A phenylalanine juts from one helix of the target, a four helix bundle protein, offering its ring to whatever lies across the site. Nearby are a histidine, an arginine and a stretch of small side chains. The binder facing this surface was a 65-residue helical minibinder. All structures and outcomes here were computed rather than measured, so every effect on binding should be read as a prediction.

Target sequence: MDIEFDAFEVNEGEKPYNIRHRCFFFSKEILFFVKDCKYEKVYSSLFDQLVRSATSIGANVVEGKAGSSKKDWNKYLVIALKSANETKYWLCLIRDTQEVSKEKVNELIKEADELSKIIASIIINAK

Starting binder sequence: MAETAKAAARVIMAFYKSQGIPMDKSDNPKKRLAYRLFMAGDYARFLEVMFEVFQEEREAGRKIQ

That phenylalanine, target Phe24, was surrounded by Ile12, Phe15 and Tyr16 from the binder's first helix and Phe54 from its third. The first helix ran from target Asp48 and Val51 toward His21 and Val62, while the third covered target Leu31, Phe32 and Lys35. Each step mutated the best design so far, called the reference, and was compared with it.

## Step 1: E3A+F15Q

The E3A+F15Q variant was predicted to bind worse than the starting design. Binder Phe15 had rested against target His21 and Phe24, whereas Glu3 only grazed target Arg52. The variant could not be placed reliably, so its contacts are unknown. Polar glutamine is plausibly a poor substitute for a ring among other rings, although the two mutations were not separated.

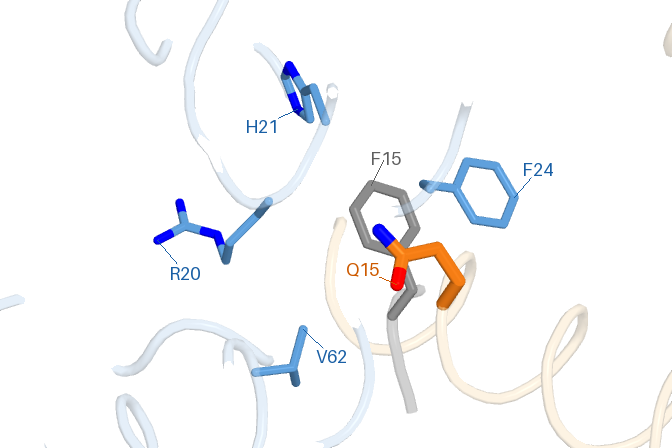
F15Q is shown with the old side chain in gray, the new one in orange, and target Arg20, His21, Phe24 and Val62 in blue. The close-ups each come from a single predicted structure, whose polar contacts are dashed; a bond that most other predictions lack is treated as absent in the text.

## Step 2: I12W+R58K

A weaker binder was expected from I12W+R58K. Binder Ile12 had touched target Phe24, and binder Arg58 had formed a salt bridge with target Glu29 while lying against Phe32. No dependable model of the complex emerged. Lysine keeps the positive charge, so tryptophan's bulk is the more obvious suspect, but either mutation could have contributed.

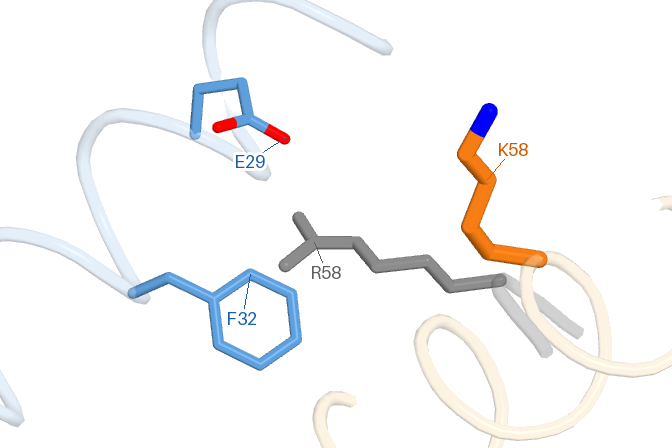
R58K is laid onto the reference pose beside target Glu29 and Phe32.

## Step 3: A8Y+F15Y

With A8Y+F15Y, the design was predicted to bind worse. Binder Ala8 had just brushed target Leu31 and Val51, and binder Phe15 had met target His21 and Phe24. The variant's position on the target was uncertain. There may have been too little room for tyrosine at position 8, or no partner for the added hydroxyl at position 15.

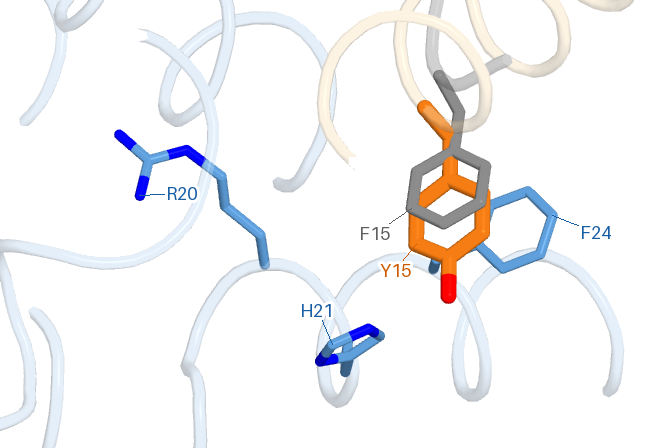
F15Y appears with target Arg20, His21 and Phe24.

## Step 4: E3M+R58L

E3M+R58L was expected to give a weaker binder. Both mutations exchanged a charged side chain for a nonpolar one, at binder Glu3 on the fringe of target Arg52 and at binder Arg58 beside target Glu29 and Phe32. Leucine cannot form a salt bridge, but without a trustworthy structure the cause remained open.

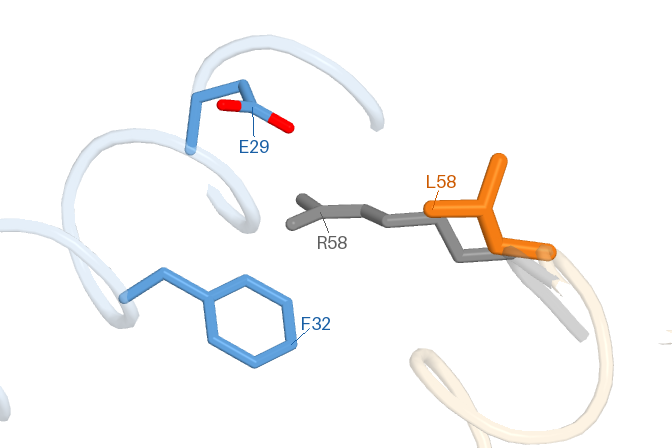
R58L is superimposed on the reference pose near target Glu29 and Phe32.

## Step 5: S18D+R58W

The pair S18D+R58W was predicted to bind worse than the reference. Binder Ser18 had sat against target Val62, a nonpolar neighbor that would offer little to a charged aspartate. Tryptophan put a rigid ring system where flexible Arg58 had reached target Glu29 and Phe32. The modeling settled on no clear arrangement, and neither mutation can be singled out.

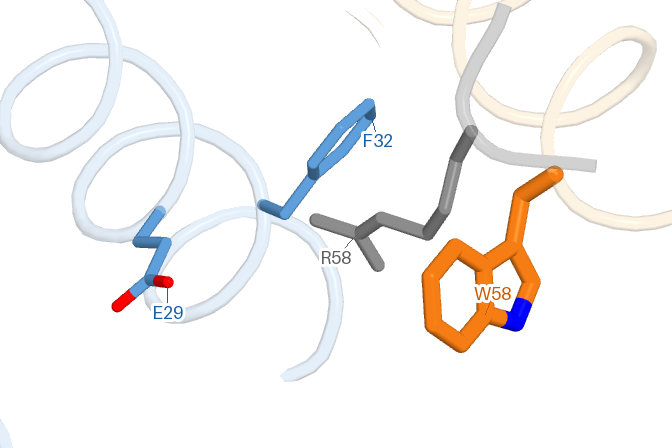
R58W is drawn next to target Glu29 and Phe32.

## Step 6: F51E

On its own, F51E was expected to make a weaker binder. Binder Phe51 had covered target Leu31, Phe32 and Lys35, and the variant had no reliable placement. A nearby lysine can make glutamate look attractive, but its neighbors here are hydrophobic, and covering them with a charge probably cost more than any pairing could repay.

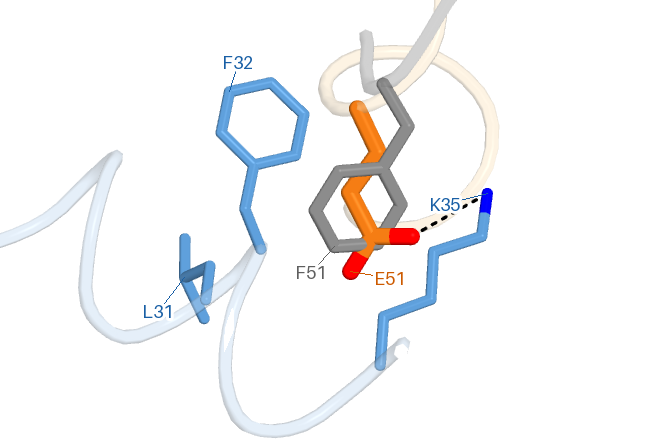
F51E faces target Leu31, Phe32 and Lys35.

## Step 7: F54D

The F54D variant was predicted to bind worse. Binder Phe54 had nestled among target Phe24, Lys28 and Phe32, spanning the space between the aromatic rings. Where the variant would sit was unclear. Aspartate is short and strongly hydrated, so it presumably could neither fill that space nor tolerate burial there.

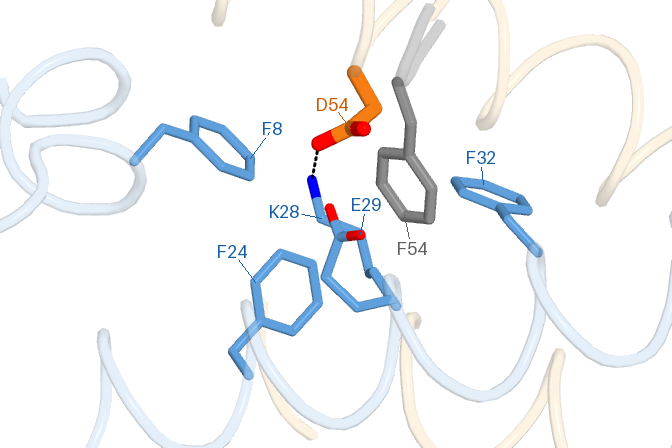
F54D is shown among target Phe8, Phe24, Lys28, Glu29 and Phe32.

## Step 8: I12F+E48W

I12F+E48W was expected to be a weaker binder, leaving the starting design as the reference. Binder Ile12 had leaned on target Phe24, and binder Glu48 had made a salt bridge with target Lys35. The new contacts could not be established. As in step 2, a larger residue at position 12 may have crowded the interface, but a second mutation clouded both results.

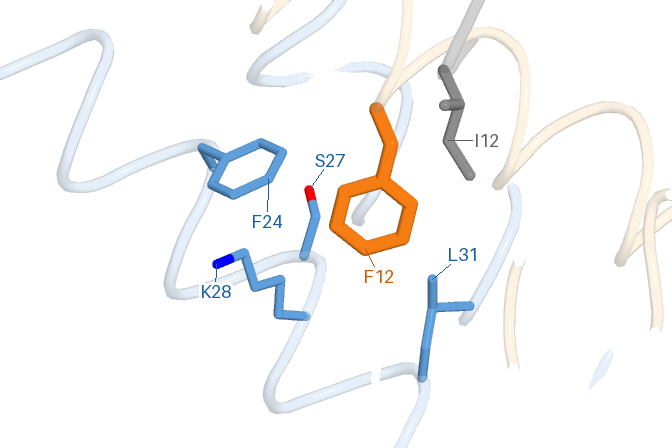
I12F appears beside target Phe24, Ser27, Lys28 and Leu31.

## Step 9: Q19E

The Q19E variant was predicted to bind far better and became the reference. Binder Gln19 had hydrogen-bonded to target His21. Glu19 kept that bond, pressed against the histidine and added a salt bridge to target Arg20. Glutamate has nearly the shape of glutamine, so the gain probably came from placing a negative charge beside the arginine. The binder also shifted, and its Glu48 lost the salt bridge to target Lys35, apparently an affordable loss.

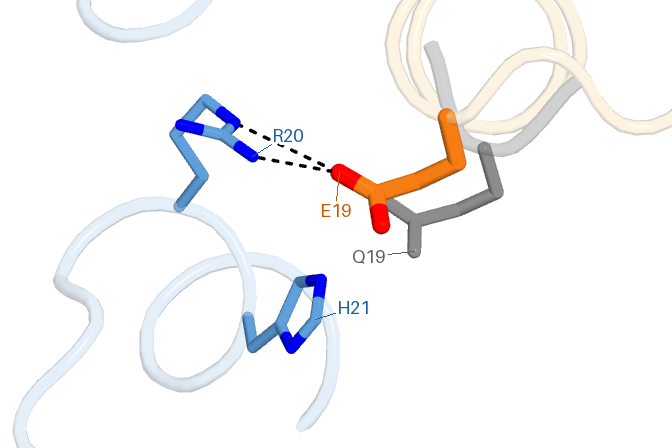
Q19E is drawn with target Arg20 and His21.

## Step 10: F51R

A far weaker binder was expected when F51R was added to the new reference. Binder Phe51 had been lying against target Leu31 and Lys35, and the arginine variant found no convincing fit. Arginine may have been repelled by the lysine, but glutamate had also fared poorly here. The simpler inference is that this patch favors a nonpolar side chain over either charge.

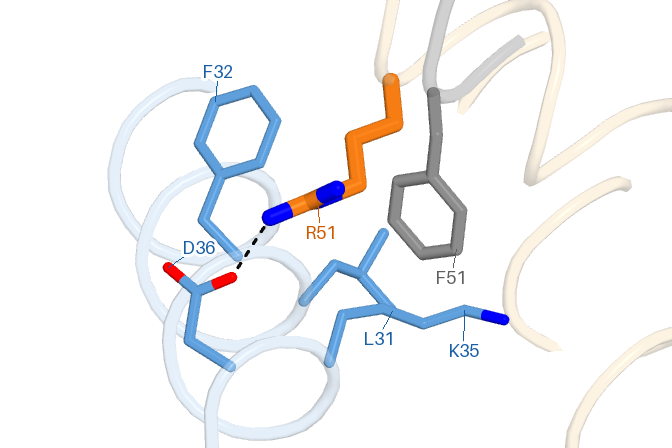
F51R is shown near target Leu31, Phe32, Lys35 and Asp36.

## Step 11: F15R

With F15R, the binder was predicted to bind far worse. The mutation removed the ring that had contacted target His21 and Phe24, and no credible complex was obtained. A positive charge near target Arg20 may have added to the penalty. Together with steps 1 and 3, this suggested that binder position 15 suits a plain hydrophobic ring.

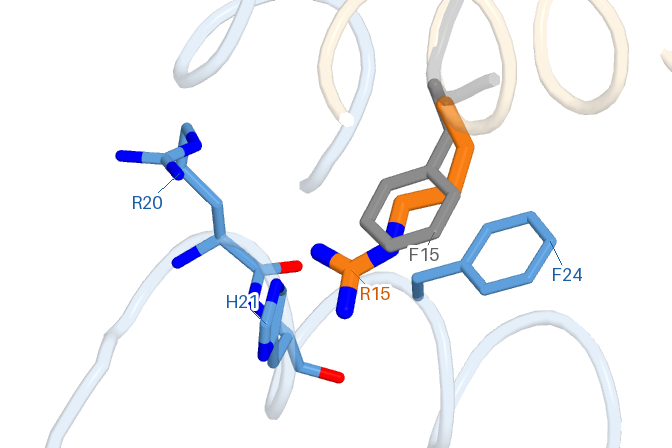
F15R is overlaid on the reference pose with target Arg20, His21 and Phe24.

## Step 12: M1S

M1S was expected to yield a stronger binder, and it was carried forward with Q19E. Met1, in the loop at the binder's amino terminus, had scarcely reached target Asp48. Ser1 hydrogen-bonded to that aspartate through both its backbone and its side chain, and the binder's position shifted. A small hydrogen-bond donor suits a carboxylate, and it may have helped secure this end of the first helix.

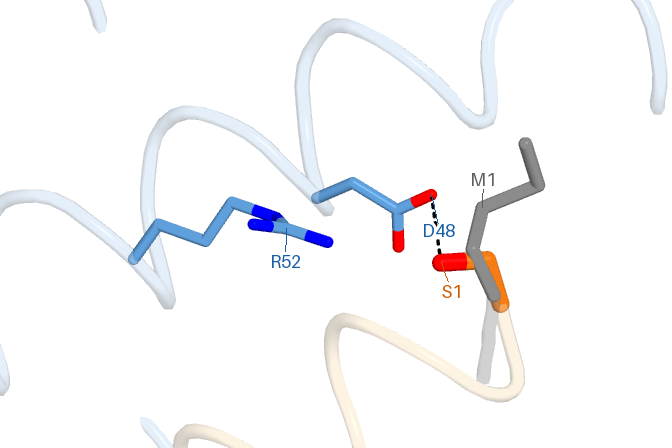
M1S appears with target Asp48 and Arg52.

## Step 13: V11Y

The design carrying V11Y was predicted to bind better and took over as the reference. Binder Val11 had touched target Thr55 and Ala59. Tyr11 retained those contacts, extended to target Gly58 and Phe24, and hydrogen-bonded to the Phe24 backbone. Glycine and alanine leave a hollow on a helix surface, which the ring seems to have filled. The binder moved again, and its Phe51 lost touch with target Leu31.

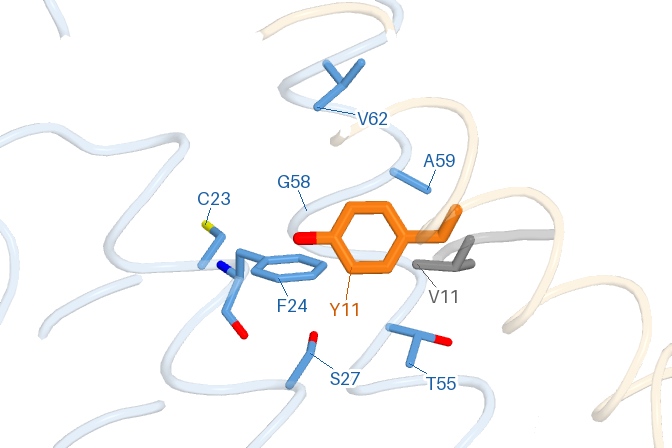
V11Y is shown amid target Cys23, Phe24, Ser27, Thr55, Gly58, Ala59 and Val62.

## Step 14: F51L+R62E

A stronger binder was expected from F51L+R62E, and both mutations entered the reference. Binder Leu51 reached target Leu31 while keeping the contacts Phe51 had made with Phe32 and Lys35. Elsewhere, binder Phe15 gained contact with target Arg20. Binder position 62, in a loop, made no lasting contact as either arginine or glutamate. A better fit of the branched leucine is plausible, but it was not tested alone, and the charge reversal could have acted at a distance.

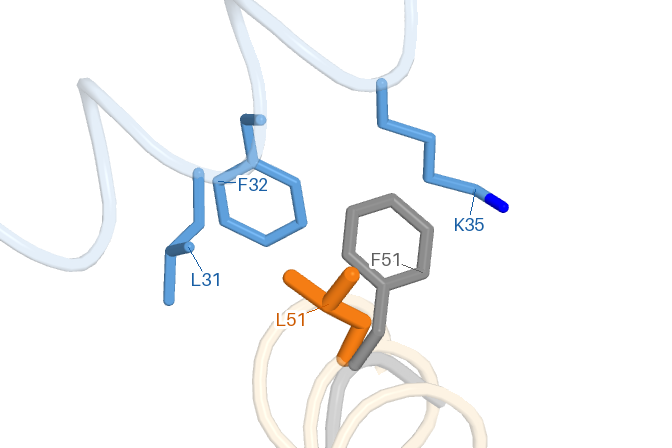
F51L is drawn against target Leu31, Phe32 and Lys35.

## Step 15: Y11Q+S18W

Y11Q+S18W was predicted to bind far worse. Binder Gln11 still met target Thr55 and Ala59, but it lost tyrosine's backbone hydrogen bond and its packing with target Phe24, Ser27 and Gly58. Binder Trp18 settled on target Val62 and Ala66, where serine had only skimmed Arg20 and Val62. Binder Thr4 also parted from target Arg52, and binder Phe15 from target Arg20. Emptying the hollow probably mattered, though the tryptophan may share responsibility.

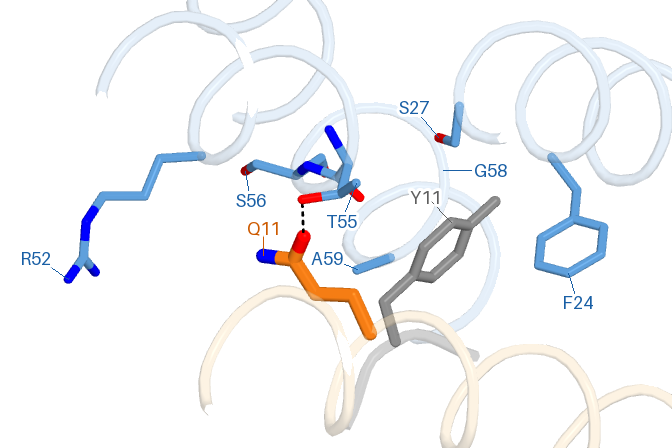
Y11Q appears with target residues including Phe24, Ser27, Thr55, Gly58 and Ala59.

## Step 16: R58H

The R58H variant was predicted to bind about as well as the reference and was not kept. Binder Arg58 had paired with target Glu29 and rested on Phe32, whereas His58 made no persistent contact. Those interactions therefore seemed to add little in this design, perhaps because water competes well for an exposed salt bridge. This cautions against blaming steps 2, 4 and 5 on the loss of arginine.

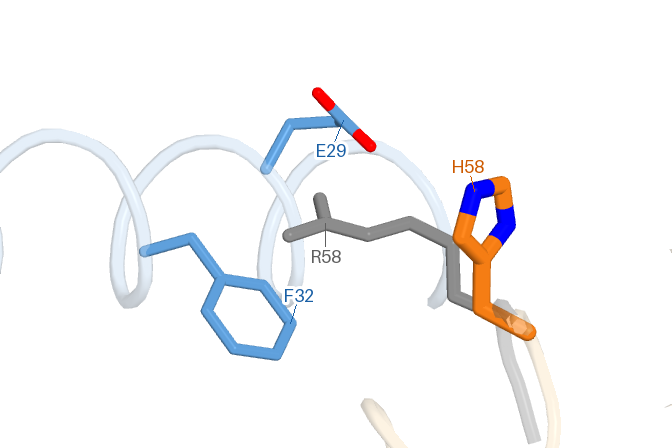
R58H is shown beside target Glu29 and Phe32.

## Step 17: Y11W

Y11W was expected to produce a weaker binder. Binder Trp11 kept most of tyrosine's packing and reached further, to target Cys23 and Val62. It hydrogen-bonded to target Ser27, however, in place of the Phe24 backbone. Touching more of the target did not help, which suggests that tyrosine's size or bonding geometry matched the hollow more closely.

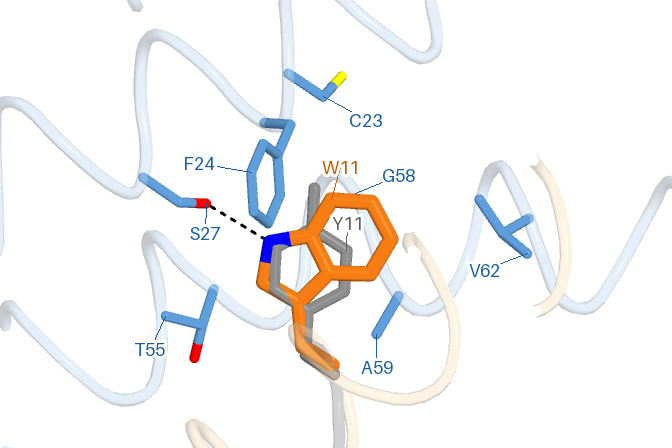
Y11W is drawn among target Cys23, Phe24, Ser27, Thr55, Gly58, Ala59 and Val62.

## Step 18: Y11F+L51F

With Y11F+L51F, the design was predicted to bind far worse, and the reference stood. Binder Phe11 packed against the same target residues as tyrosine but, lacking the hydroxyl, made no hydrogen bond to the Phe24 backbone. Binder Phe51 kept target Phe32 and Lys35 but lost Leu31, and the whole binder shifted. Both the hydroxyl and the leucine may have mattered, in shares this pair cannot reveal.

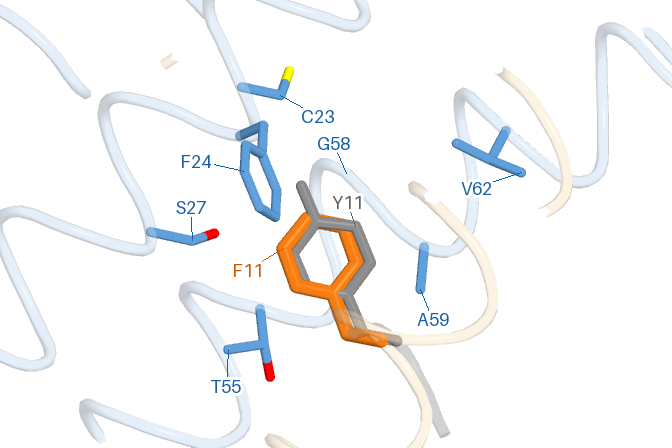
Y11F appears with target Cys23, Phe24, Ser27, Thr55, Gly58, Ala59 and Val62.

## The resulting design

The best of the series was the design from step 14, carrying M1S+V11Y+Q19E+F51L+R62E. It was predicted to bind far better than the start, and its interface was modeled with confidence.

Final binder sequence: SAETAKAAARYIMAFYKSEGIPMDKSDNPKKRLAYRLFMAGDYARFLEVMLEVFQEEREAGEKIQ

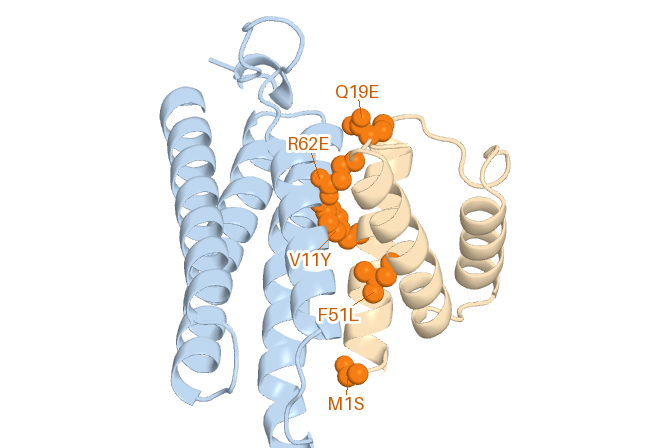
The whole final complex shows the target in pale blue and the binder in pale orange, with side chains that differ from the start as orange spheres.

## What the target wants from a binder

The predictions favored a hydrophobic center, with binder Ile12, Phe15, Tyr16 and Phe54 around target Phe24, and a nonpolar residue at position 51, leucine in the best design, over target Leu31 and Phe32. At binder position 11 they favored tyrosine, which covered target Gly58 and Ala59 while bonding to the Phe24 backbone. At the edges they favored matched polar partners: glutamate at binder position 19 for target Arg20 and His21, and serine at position 1 for target Asp48. The salt bridges from binder positions 48 and 58 appeared less important.

The predictions argued most directly against charges in place of the hydrophobic residues at binder positions 15, 51 and 54, and against replacing Tyr11 with tryptophan. Large rings at positions 8, 12 and 18, and glutamine or phenylalanine at position 11, also looked worth avoiding, though that evidence came only from paired mutations.